Binder changes at an exposed isoleucine–tryptophan loop of a YjbQ family protein

The target is a YjbQ family protein from Clostridiaceae, and the sequence shown may be one domain of it. The site poses a mixed chemical problem. Its center is a loop rich in large nonpolar side chains, among them isoleucine, methionine and tryptophan, which a binder can cover only with nonpolar surface of its own. Around that loop lie several acidic residues and an arginine, which reward a well-placed opposite charge or hydrogen bond and penalize a buried group left without a partner. The binder is a small helical protein of 90 residues. All the structures and binding outcomes discussed here were computed; none was measured.

Target sequence: MKVFKKQIPVKTKNRQQFYEITDEVRKAAEESGIKEGILTVFSPHTTAGLCINENADKDVLTDLIYGLDKAFPDDAKFKHMEGNSHAHLKSINLGSSLSLIVSDGIIEMGIWQGIFFCEFDGPRDRTVKVHIMGE
Starting binder sequence: GFKNVKDLIEKSKSPVEFLYNFLMYGPYAGDAYKGLLKLLKNYNKKEIEEIYNEALKEYGDKLSEKDKFYLGALKEKIIKEIEKREKEKQ

Modelled complex:
């Protein structure tokens, strides 16, 4: 049983941003030398999330941000002192971790899938953690 | 159809037919990226451009504008991965 760990720094530039980390996560899998296992991507931030979605048509990401803003608008009745409860709501709805399959030393993914760190309260210096366990 | 990308590789008679079959049936398989990397082992950037152009010529009449967009996106993903591998050898 092998264990591999890596941190990926992410510097977001906008208030909301889907930042693709696919290549960084794939590189971590390659560096690990693990052939068969499970890869976890973890965001330790309460105002950001993780998702797997399309990375071919950039309009998809634009539409996703628009849709999330419609579903989780800011509201004057929110009581959080920082005024960013919309970002907390988006964070819990996307979730803080992804589980990916490593097979034959490669992450199993559809060709249109990308791994995104999803900023909802930027710009910020963020961290994503990768943890790989297997043989 | 096709059960997985390995099945696509075995049933395709040429790299041109493989690219078409992959576009139409393969992108959403969990092993799709792995299959793409196997294609990369056999071809350089120039060859991938030639295969793409031939696929457009041979199958273009069967492809919607949406399909042509994603065929182009597929080619660019392959090219980007080849370039990444060449950079890492430096």
């Amino acid at each position: 049983m092998k264990v591999f760990k890596k941190q990926i720094p992410v510097k977001t530039k906008n208030r909301q941003q889907f930042y693709e980390i696919t290549d960084e996560v794939r590189k971590a899998a390659e560096e690990s030398g693990i052939k068969e296992g499970i890869l976890t991507v973890f965001s330790p931030h309460t105002t950001a999330g993780l998702c797997i979605n399309e990375n071919a048509d950039k309009d998809v990401l634009t539409d996703l941000i628009y849709g999330l803003d419609k579903a989780f608008p800011d509201d004057a009745k929110f009581k959080h002192m920082e005024g960013n409860s919309h970002a907390h709501l988006k964070s819990i709805n996307l979730g803080s971790s992804l589980s990916l399959i490593v097979s034959d030393g490669i992450i199993e993914m559809g060709i249109w899938q990308g791994i995104f760190f999803c900023e909802f309260d930027g710009p910020r210096d963020r961290t994503v953690k990768v943890h790989i366990m297997g043989e | 159809g096709f059960k997985n990308v390995k099945d696509l590789i075995e049933k395709s008679k040429s790299p041109v037919e493989f690219l078409y079959n992959f576009l139409m049936y393969g992108p959403y398989a969990g092993d799709a990226y792995k299959g793409l990397l196997k294609l990369l082992k056999n071809y350089n950037k120039k060859e991938i451009e030639e295969i793409y152009n031939e696929a457009l010529k041979e199958y273009g009449d069967k492809l919607s504008e949406k399909d042509k967009f994603y065929l182009g996106a597929l080619k660019e993903k392959i090219i980007k991965e080849i370039e990444k591998r060449e950079k890492e050898k430096q």

In the target, the nonpolar loop comprises I106, I107, M109, G110, I111 and W112. D23 and R26 lie on helices, E54 on a strand, and N55, A56, D57, D104 and E108 in loops. The starting binder met this surface with F22 on helix 2, the loop residues P27, Y28 and G30, a group on helix 3 (A32, Y33, K34, L36 and L37), and a long stripe on helix 5 (F69, Y70, A73, L74 and K77).

The first design carried A32→G/L37→F, both on helix 3. Binder A32 had packed against target G110 and I111, and L37 against I106. This design was predicted to grip the target just as tightly as the starting binder, which remained the running best. G32 kept only slight contact with M109 and I111, while F37 still covered I106. Binder Y33 moved its packing from I106 to I111, and E81 formed a salt bridge with R26. These gains may have offset the loss of alanine's methyl group.

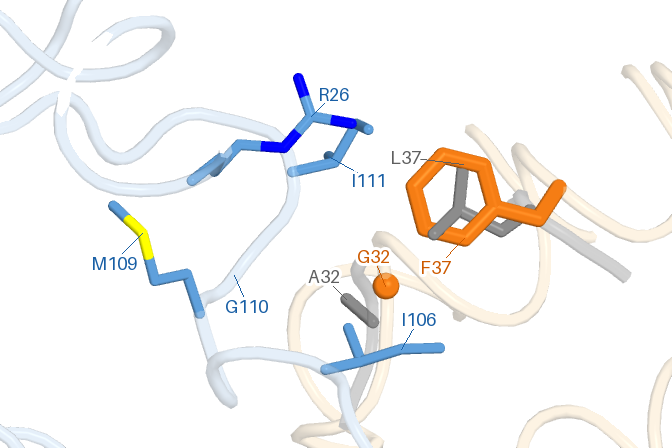
Close-up of A32→G/L37→F near target residues R26, I106, M109, G110 and I111, with the old side chains gray, the new ones orange and the target's residues blue. In every panel, a dashed line is a polar contact in that particular model; only those that persist from model to model count as bonds in the text.

The next design combined P27→I in the binder's loop with L74→K on helix 5. P27 had made a backbone-to-backbone hydrogen bond with target I111 and packed on I111 and W112; L74 had packed on W112. With P27→I/L74→K present, the binder's hold was predicted to loosen greatly, and the running best was kept. The model gave no reliable placement, so new contacts cannot be read. Setting a charged lysine against the nonpolar W112 is one plausible cause, though the bulkier residue at 27 may share it.

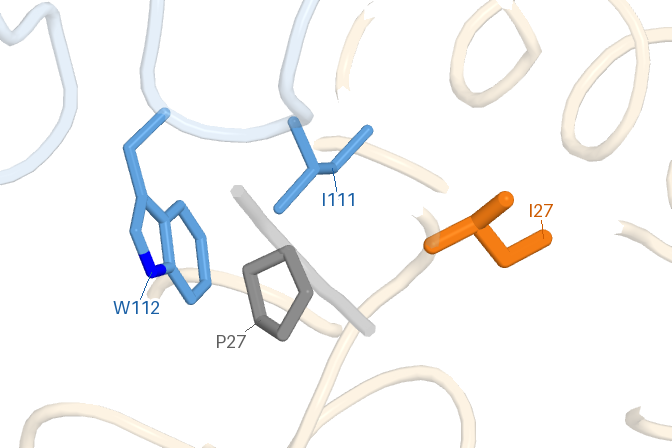
Close-up of P27→I, with the variant laid onto the earlier design's pose, near target residues I111 and W112.

F22→R/A29→V followed. F22, on helix 2, had packed on target I111, whereas A29, in the loop, had only grazed M109 and G110. The predicted effect was unfavorable for binding, and the running best stood. The computed pose was again too uncertain to interpret. Arginine is a poor chemical match for an isoleucine, which may explain part of the loss.

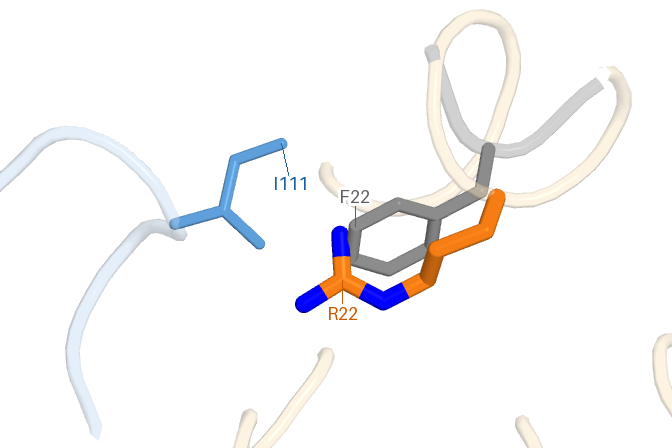
Close-up of F22→R near target residue I111.

F22→I/Y33→W tested nonpolar replacements at two positions. F22 packed on I111, and Y33, on helix 3, packed on R26 and I106. The changes were predicted to leave an equally good binder, so the running best did not change. I22 made only light contact with I111, and W33 held its packing on R26 but not on I106. Both new side chains remained largely nonpolar, which probably helped the design to hold level.

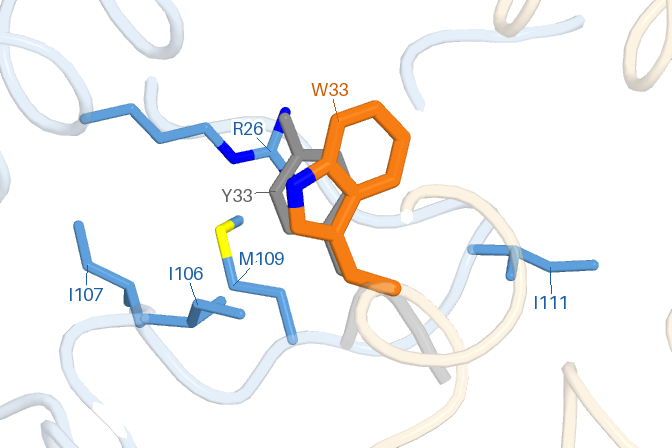
Close-up of Y33→W near target residues R26, I106, I107, M109 and I111.

In L23→P/A73→G, L23 on helix 2 had touched W112 lightly, and A73 on helix 5 had packed against the same tryptophan. Once both changes were adopted, the binder was predicted to bind far more loosely, and they were not kept. No dependable pose emerged. Proline disrupts helices and glycine makes them more flexible, so damage to the binder's own fold is a likely reason.

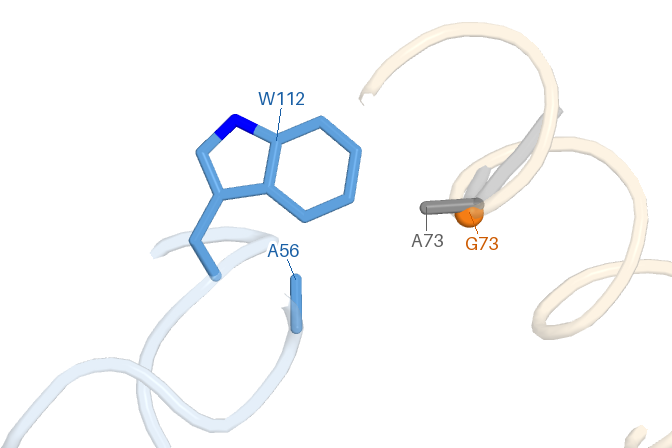
Close-up of A73→G near target residues A56 and W112.

A29→V/G30→A altered neighboring loop positions. A29 had brushed M109 and G110, while G30 had made a backbone-to-backbone hydrogen bond with M109. The design was predicted to hold the target as tightly as the running best, without replacing it. Neither new residue kept a lasting contact. Elsewhere, however, Y33 gained a hydrogen bond to R26, K34 gained one to S103, and L74 packed on I111; these may have made up for the lost one.

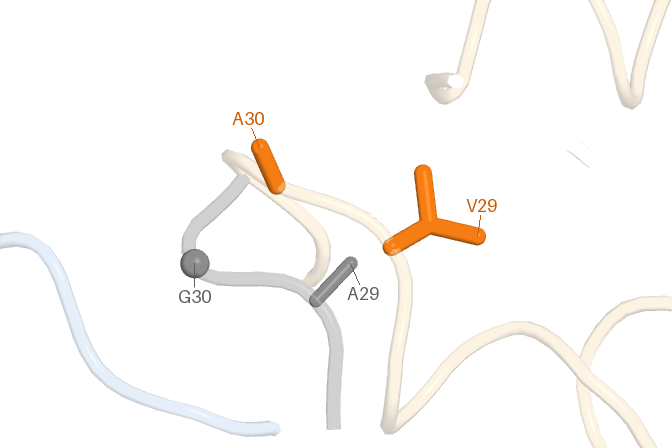
Close-up of G30→A/A29→V, with the old binder laid onto the new pose; no target residue is close enough to be drawn.

F22→W/L36→M changed two residues that had both packed on target I111, one from helix 2 and one from helix 3. With these changes in place, the binder's hold was predicted to stay the same, and the running best was retained. W22 still packed on I111, but M36 made no stable contact. The large aromatic surface at position 22 perhaps sufficed to keep I111 covered.

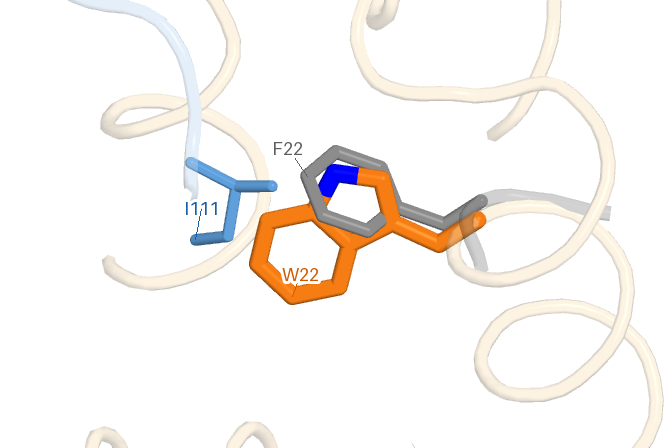
Close-up of F22→W near target residue I111.

Y28→D/L36→R placed charges at two positions that had been in contact with nonpolar residues: Y28 with W112, and L36 with I111. The predicted effect was unfavorable for binding, and neither change was carried forward. The pose could not be trusted in detail. The mismatch between charged side chains and a nonpolar surface offers a reason, but this pair cannot show which change mattered.

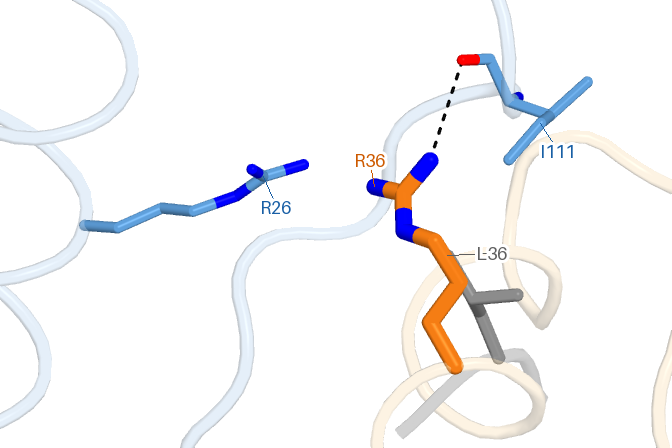
Close-up of L36→R near target residues R26 and I111.

P27→A/K45→E joined a contact residue to a distant one. P27 had its backbone hydrogen bond with I111 and its packing on I111 and W112; K45, on helix 4, had no steady contact with the target. The pair was predicted to leave a stronger binder and became the running best, so A27 and E45 were carried forward. A27 reproduced every contact of the proline, and E45 remained clear of the target. The contacts therefore do not explain the gain.

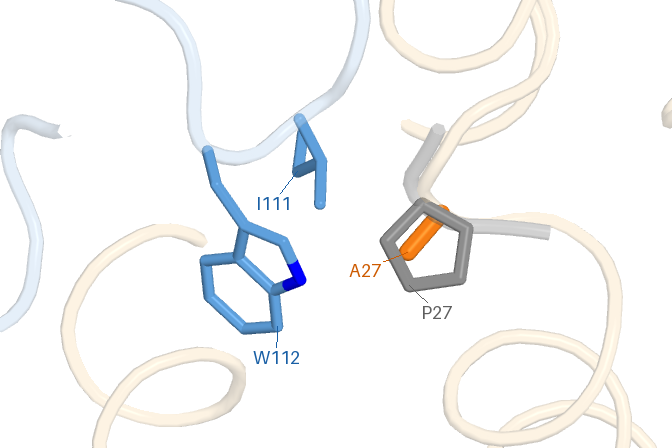
Close-up of P27→A near target residues I111 and W112.

On that background came A29→S/L71→F. A29 skimmed M109 and G110, and L71, on helix 5, did not touch the target. Once these changes were adopted, the binder was predicted to bind more tightly still, and S29 and F71 joined the running best. S29 touched the same two residues as lightly as before, and F71 stayed out of contact. A32 now packed on I111, while K77 lost a hydrogen bond to the backbone of I111. This exchange gives no clear reason for the improvement.

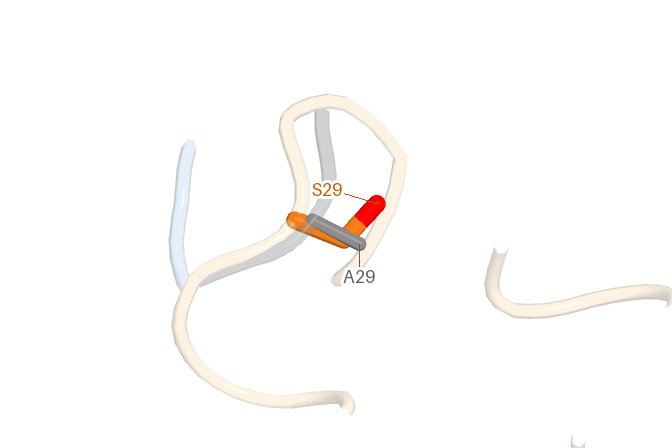
Close-up of A29→S; no target residue is close enough to be drawn.

Y33→Q/F69→L removed two aromatic rings. Y33 had packed on R26 and I106, and F69, on helix 5, on D57. The design was predicted to grip the target far less tightly, so the running best was unchanged. It yielded no pose firm enough to describe. Loss of aromatic surface is a reasonable suspicion, with the two positions not separated.

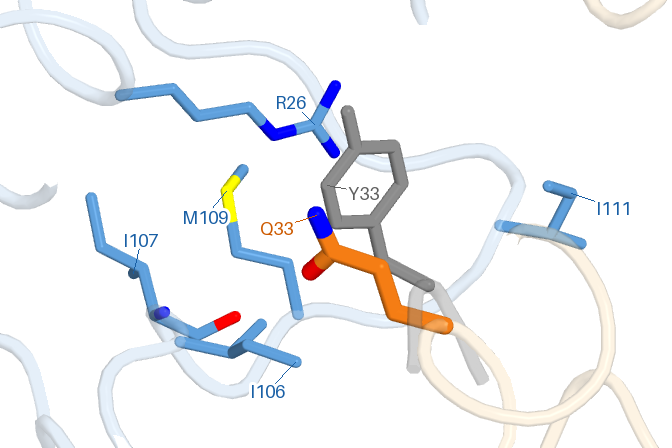
Close-up of Y33→Q near target residues R26, I106, I107, M109 and I111.

Y33→E/K34→Y altered adjacent residues on helix 3. Y33 packed on R26 and I106, and K34 on I106. With both present, the binder's hold was predicted to loosen severely, and they were set aside. Yet E33 kept its packing and added a salt bridge with R26, Y34 packed on D104 and I106 and formed hydrogen bonds with D104, and binder K6 gained a salt bridge with D104. Against this, L36 lost I111 and K77 lost W112. Weaker nonpolar coverage may have contributed, but the contacts do not account for so large a drop.

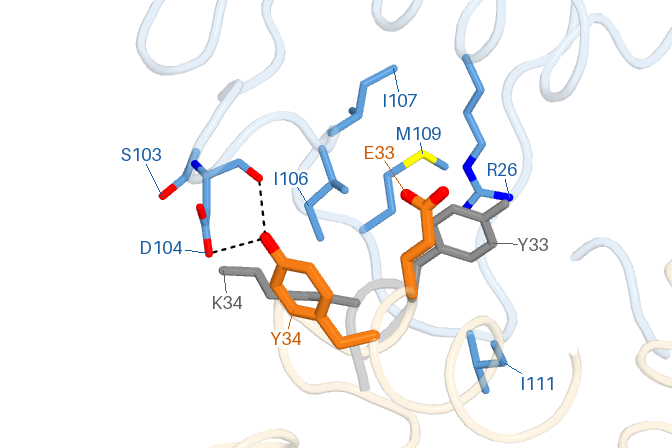
Close-up of Y33→E/K34→Y near target residues R26, S103, D104, I106, I107, M109 and I111.

A27→V/L36→D returned to two residues facing I111. A27 held its backbone hydrogen bond there and packed on I111 and W112; L36 packed on I111. The predicted effect was strongly unfavorable for binding, and the running best was kept. V27 still packed on both residues but lost the hydrogen bond, and D36 had no lasting contact. Packing by Y28 on W112 and by A32 on G110 also disappeared, as did G30's backbone hydrogen bond with M109. New contacts from Y33 to M109 and F69 to A56, and a salt bridge between K80 and D23, did not compensate. An acidic group near I111 may have helped to unsettle the loop.

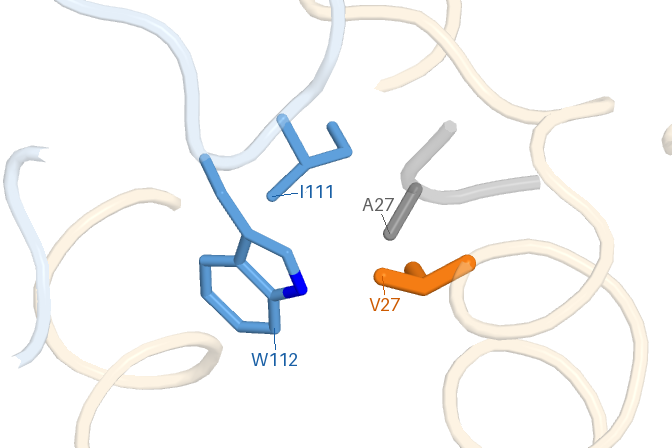
Close-up of A27→V near target residues I111 and W112.

F69→M/Y70→R changed neighbors on helix 5. F69 packed on D57; Y70 formed a hydrogen bond to E54 and packed on E54, A56 and W112. The pair was predicted to leave a weaker binder, and neither change was retained. M69 had no stable contact and R70 only grazed W112, while A27 lost its packing on W112. Y28 gained a hydrogen bond to W112, and K34 a salt bridge with D104. The loss of both aromatic contacts probably outweighed these gains.

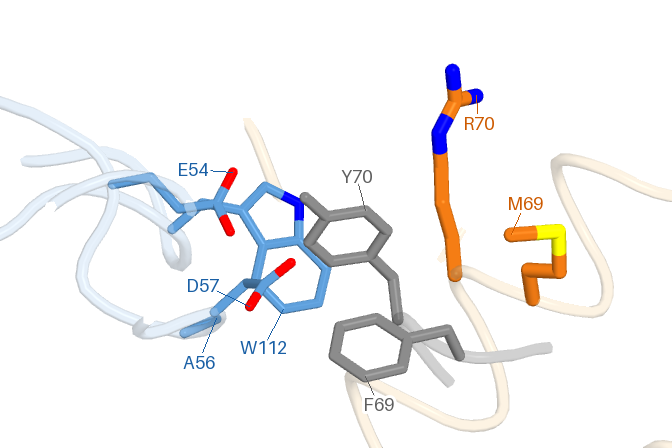
Close-up of Y70→R/F69→M near target residues E54, A56, D57 and W112.

F22→Y/Y70→W kept an aromatic ring at each position. F22 packed on I111, and Y70 had the contacts with E54, A56 and W112 just described. Once both were adopted, the binder was predicted to bind far more loosely, so the running best stood. The model did not settle on a credible pose. Tryptophan's greater bulk and the tyrosine's added polar group are possible causes that this design cannot separate.

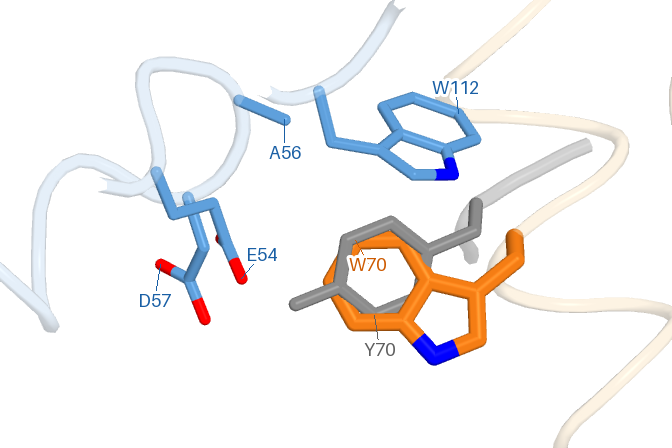
Close-up of Y70→W near target residues E54, A56, D57 and W112.

Y70→F/L74→R removed the hydroxyl group from Y70, which had a hydrogen bond to E54, and replaced L74, which packed on W112. The design was predicted to grip the target much less tightly, and the running best remained in place. Its contacts could not be assigned with confidence. A charge facing W112 and the loss of the tyrosine hydroxyl are both plausible contributors.

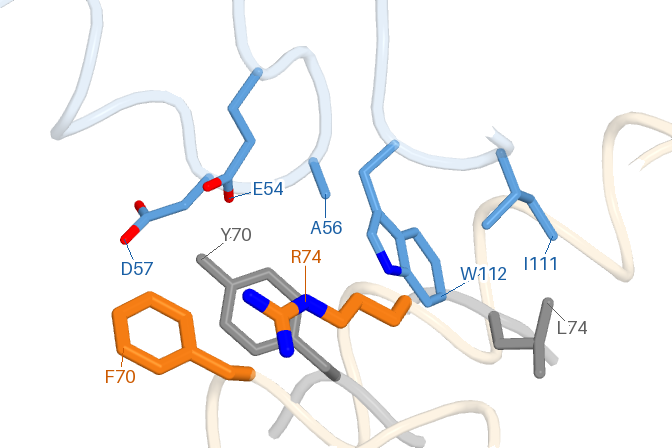
Close-up of Y70→F/L74→R near target residues E54, A56, D57, I111 and W112.

In F69→Y/A73→G, F69 packed on D57 and A73 on W112. With these changes present, the binder's hold was predicted to loosen greatly, and they were discarded. Y69 made a hydrogen bond to D57 in place of the packing, and G73 merely brushed W112. Reduced nonpolar contact at position 73 may have mattered, although the contacts explain only part of so large a loss.

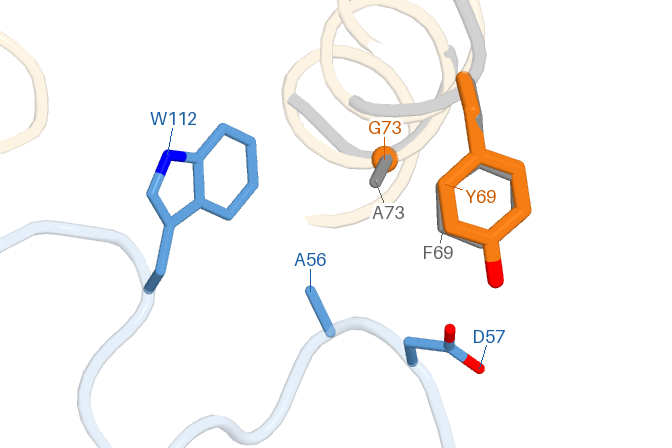
Close-up of F69→Y/A73→G near target residues A56, D57 and W112.

Y28→D/K38→Y replaced a loop tyrosine that packed on W112 and a helix 3 lysine that had no steady contact. The predicted effect was favorable for binding, and D28 and Y38 entered the running best. D28 only skimmed G110 and W112, and Y38 stayed out of contact. A27 and L36 lost their packing on I111, but K34 packed on D104 and formed a salt bridge with it. That pairing of opposite charges may have contributed to the gain.

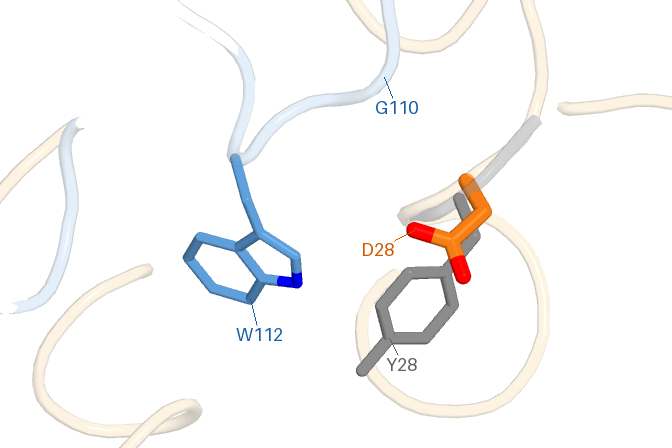
Close-up of Y28→D near target residues G110 and W112.

Y70→K/A73→L exchanged bulk between two helix 5 positions. Y70 had its hydrogen bond to E54 and its packing on E54, A56 and W112, whereas A73 by now touched A56 and W112 only lightly. The changes were predicted to leave an equally good binder and were not carried forward. K70 packed on W112 alone, L73 packed on A56, D57 and W112, and K77 lost its packing on W112. The larger nonpolar side chain at 73 may have compensated for the missing tyrosine.

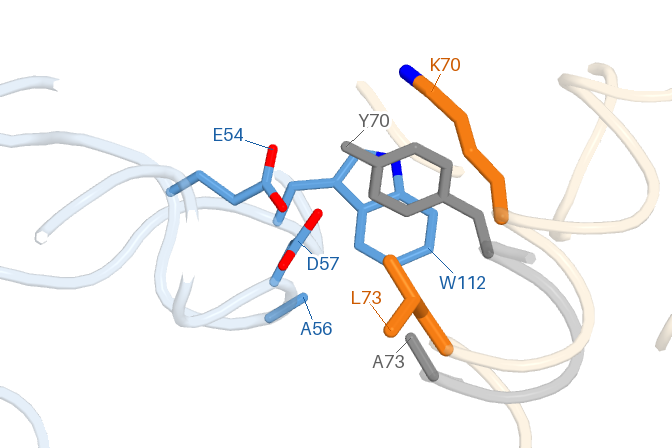
Close-up of Y70→K/A73→L near target residues E54, A56, D57 and W112.

The overall best was therefore the design carrying P27→A, Y28→D, A29→S, K38→Y, K45→E and L71→F, predicted to bind far more strongly than the starting binder.

Final binder sequence: GFKNVKDLIEKSKSPVEFLYNFLMYGADSGDAYKGLLYLLKNYNEKEIEEIYNEALKEYGDKLSEKDKFYFGALKEKIIKEIEKREKEKQ

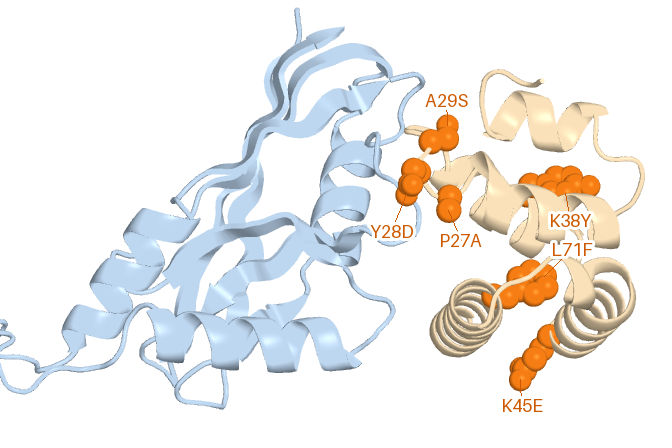
The whole final complex, with the target pale blue, the binder pale orange and the side chains that differ from the start shown as orange spheres.

The predictions favor a binder that covers I111 and W112 with nonpolar side chains and reserves its charges for the rim. At position 22, phenylalanine served well and isoleucine or tryptophan was tolerated, while arginine appeared only in a weaker design; the single tyrosine test was confounded by its partner. Position 27 favored a small residue that keeps the backbone hydrogen bond with I111. Isoleucine and valine there both occurred in much weaker designs, though always with a second change. Position 28 need not be aromatic, since aspartate was part of an improvement. At 33, tyrosine or tryptophan is the safer choice over glutamine or glutamate. Position 36 tolerated methionine, but both charged replacements came in weaker designs.

On helix 5, the predictions favor phenylalanine at 69, leucine at 74, and alanine or leucine rather than glycine at 73. Lysine or arginine at 74 is best avoided. Tyrosine at 70 joins nonpolar contact to a hydrogen bond with E54; lysine was tolerated there only alongside leucine at 73. At the rim, lysines suit the acidic residues: in the final model K34 pairs with D104, K84 with D23, and K77 forms a hydrogen bond to N55. E81 sits near D23 with the same charge, an untested spot for improvement. Proline at 23, within a helix, is a risk. Because every design changed two residues at once, these preferences remain provisional, and the share of the improvement owed to positions 38, 45 and 71, away from the target, is unresolved.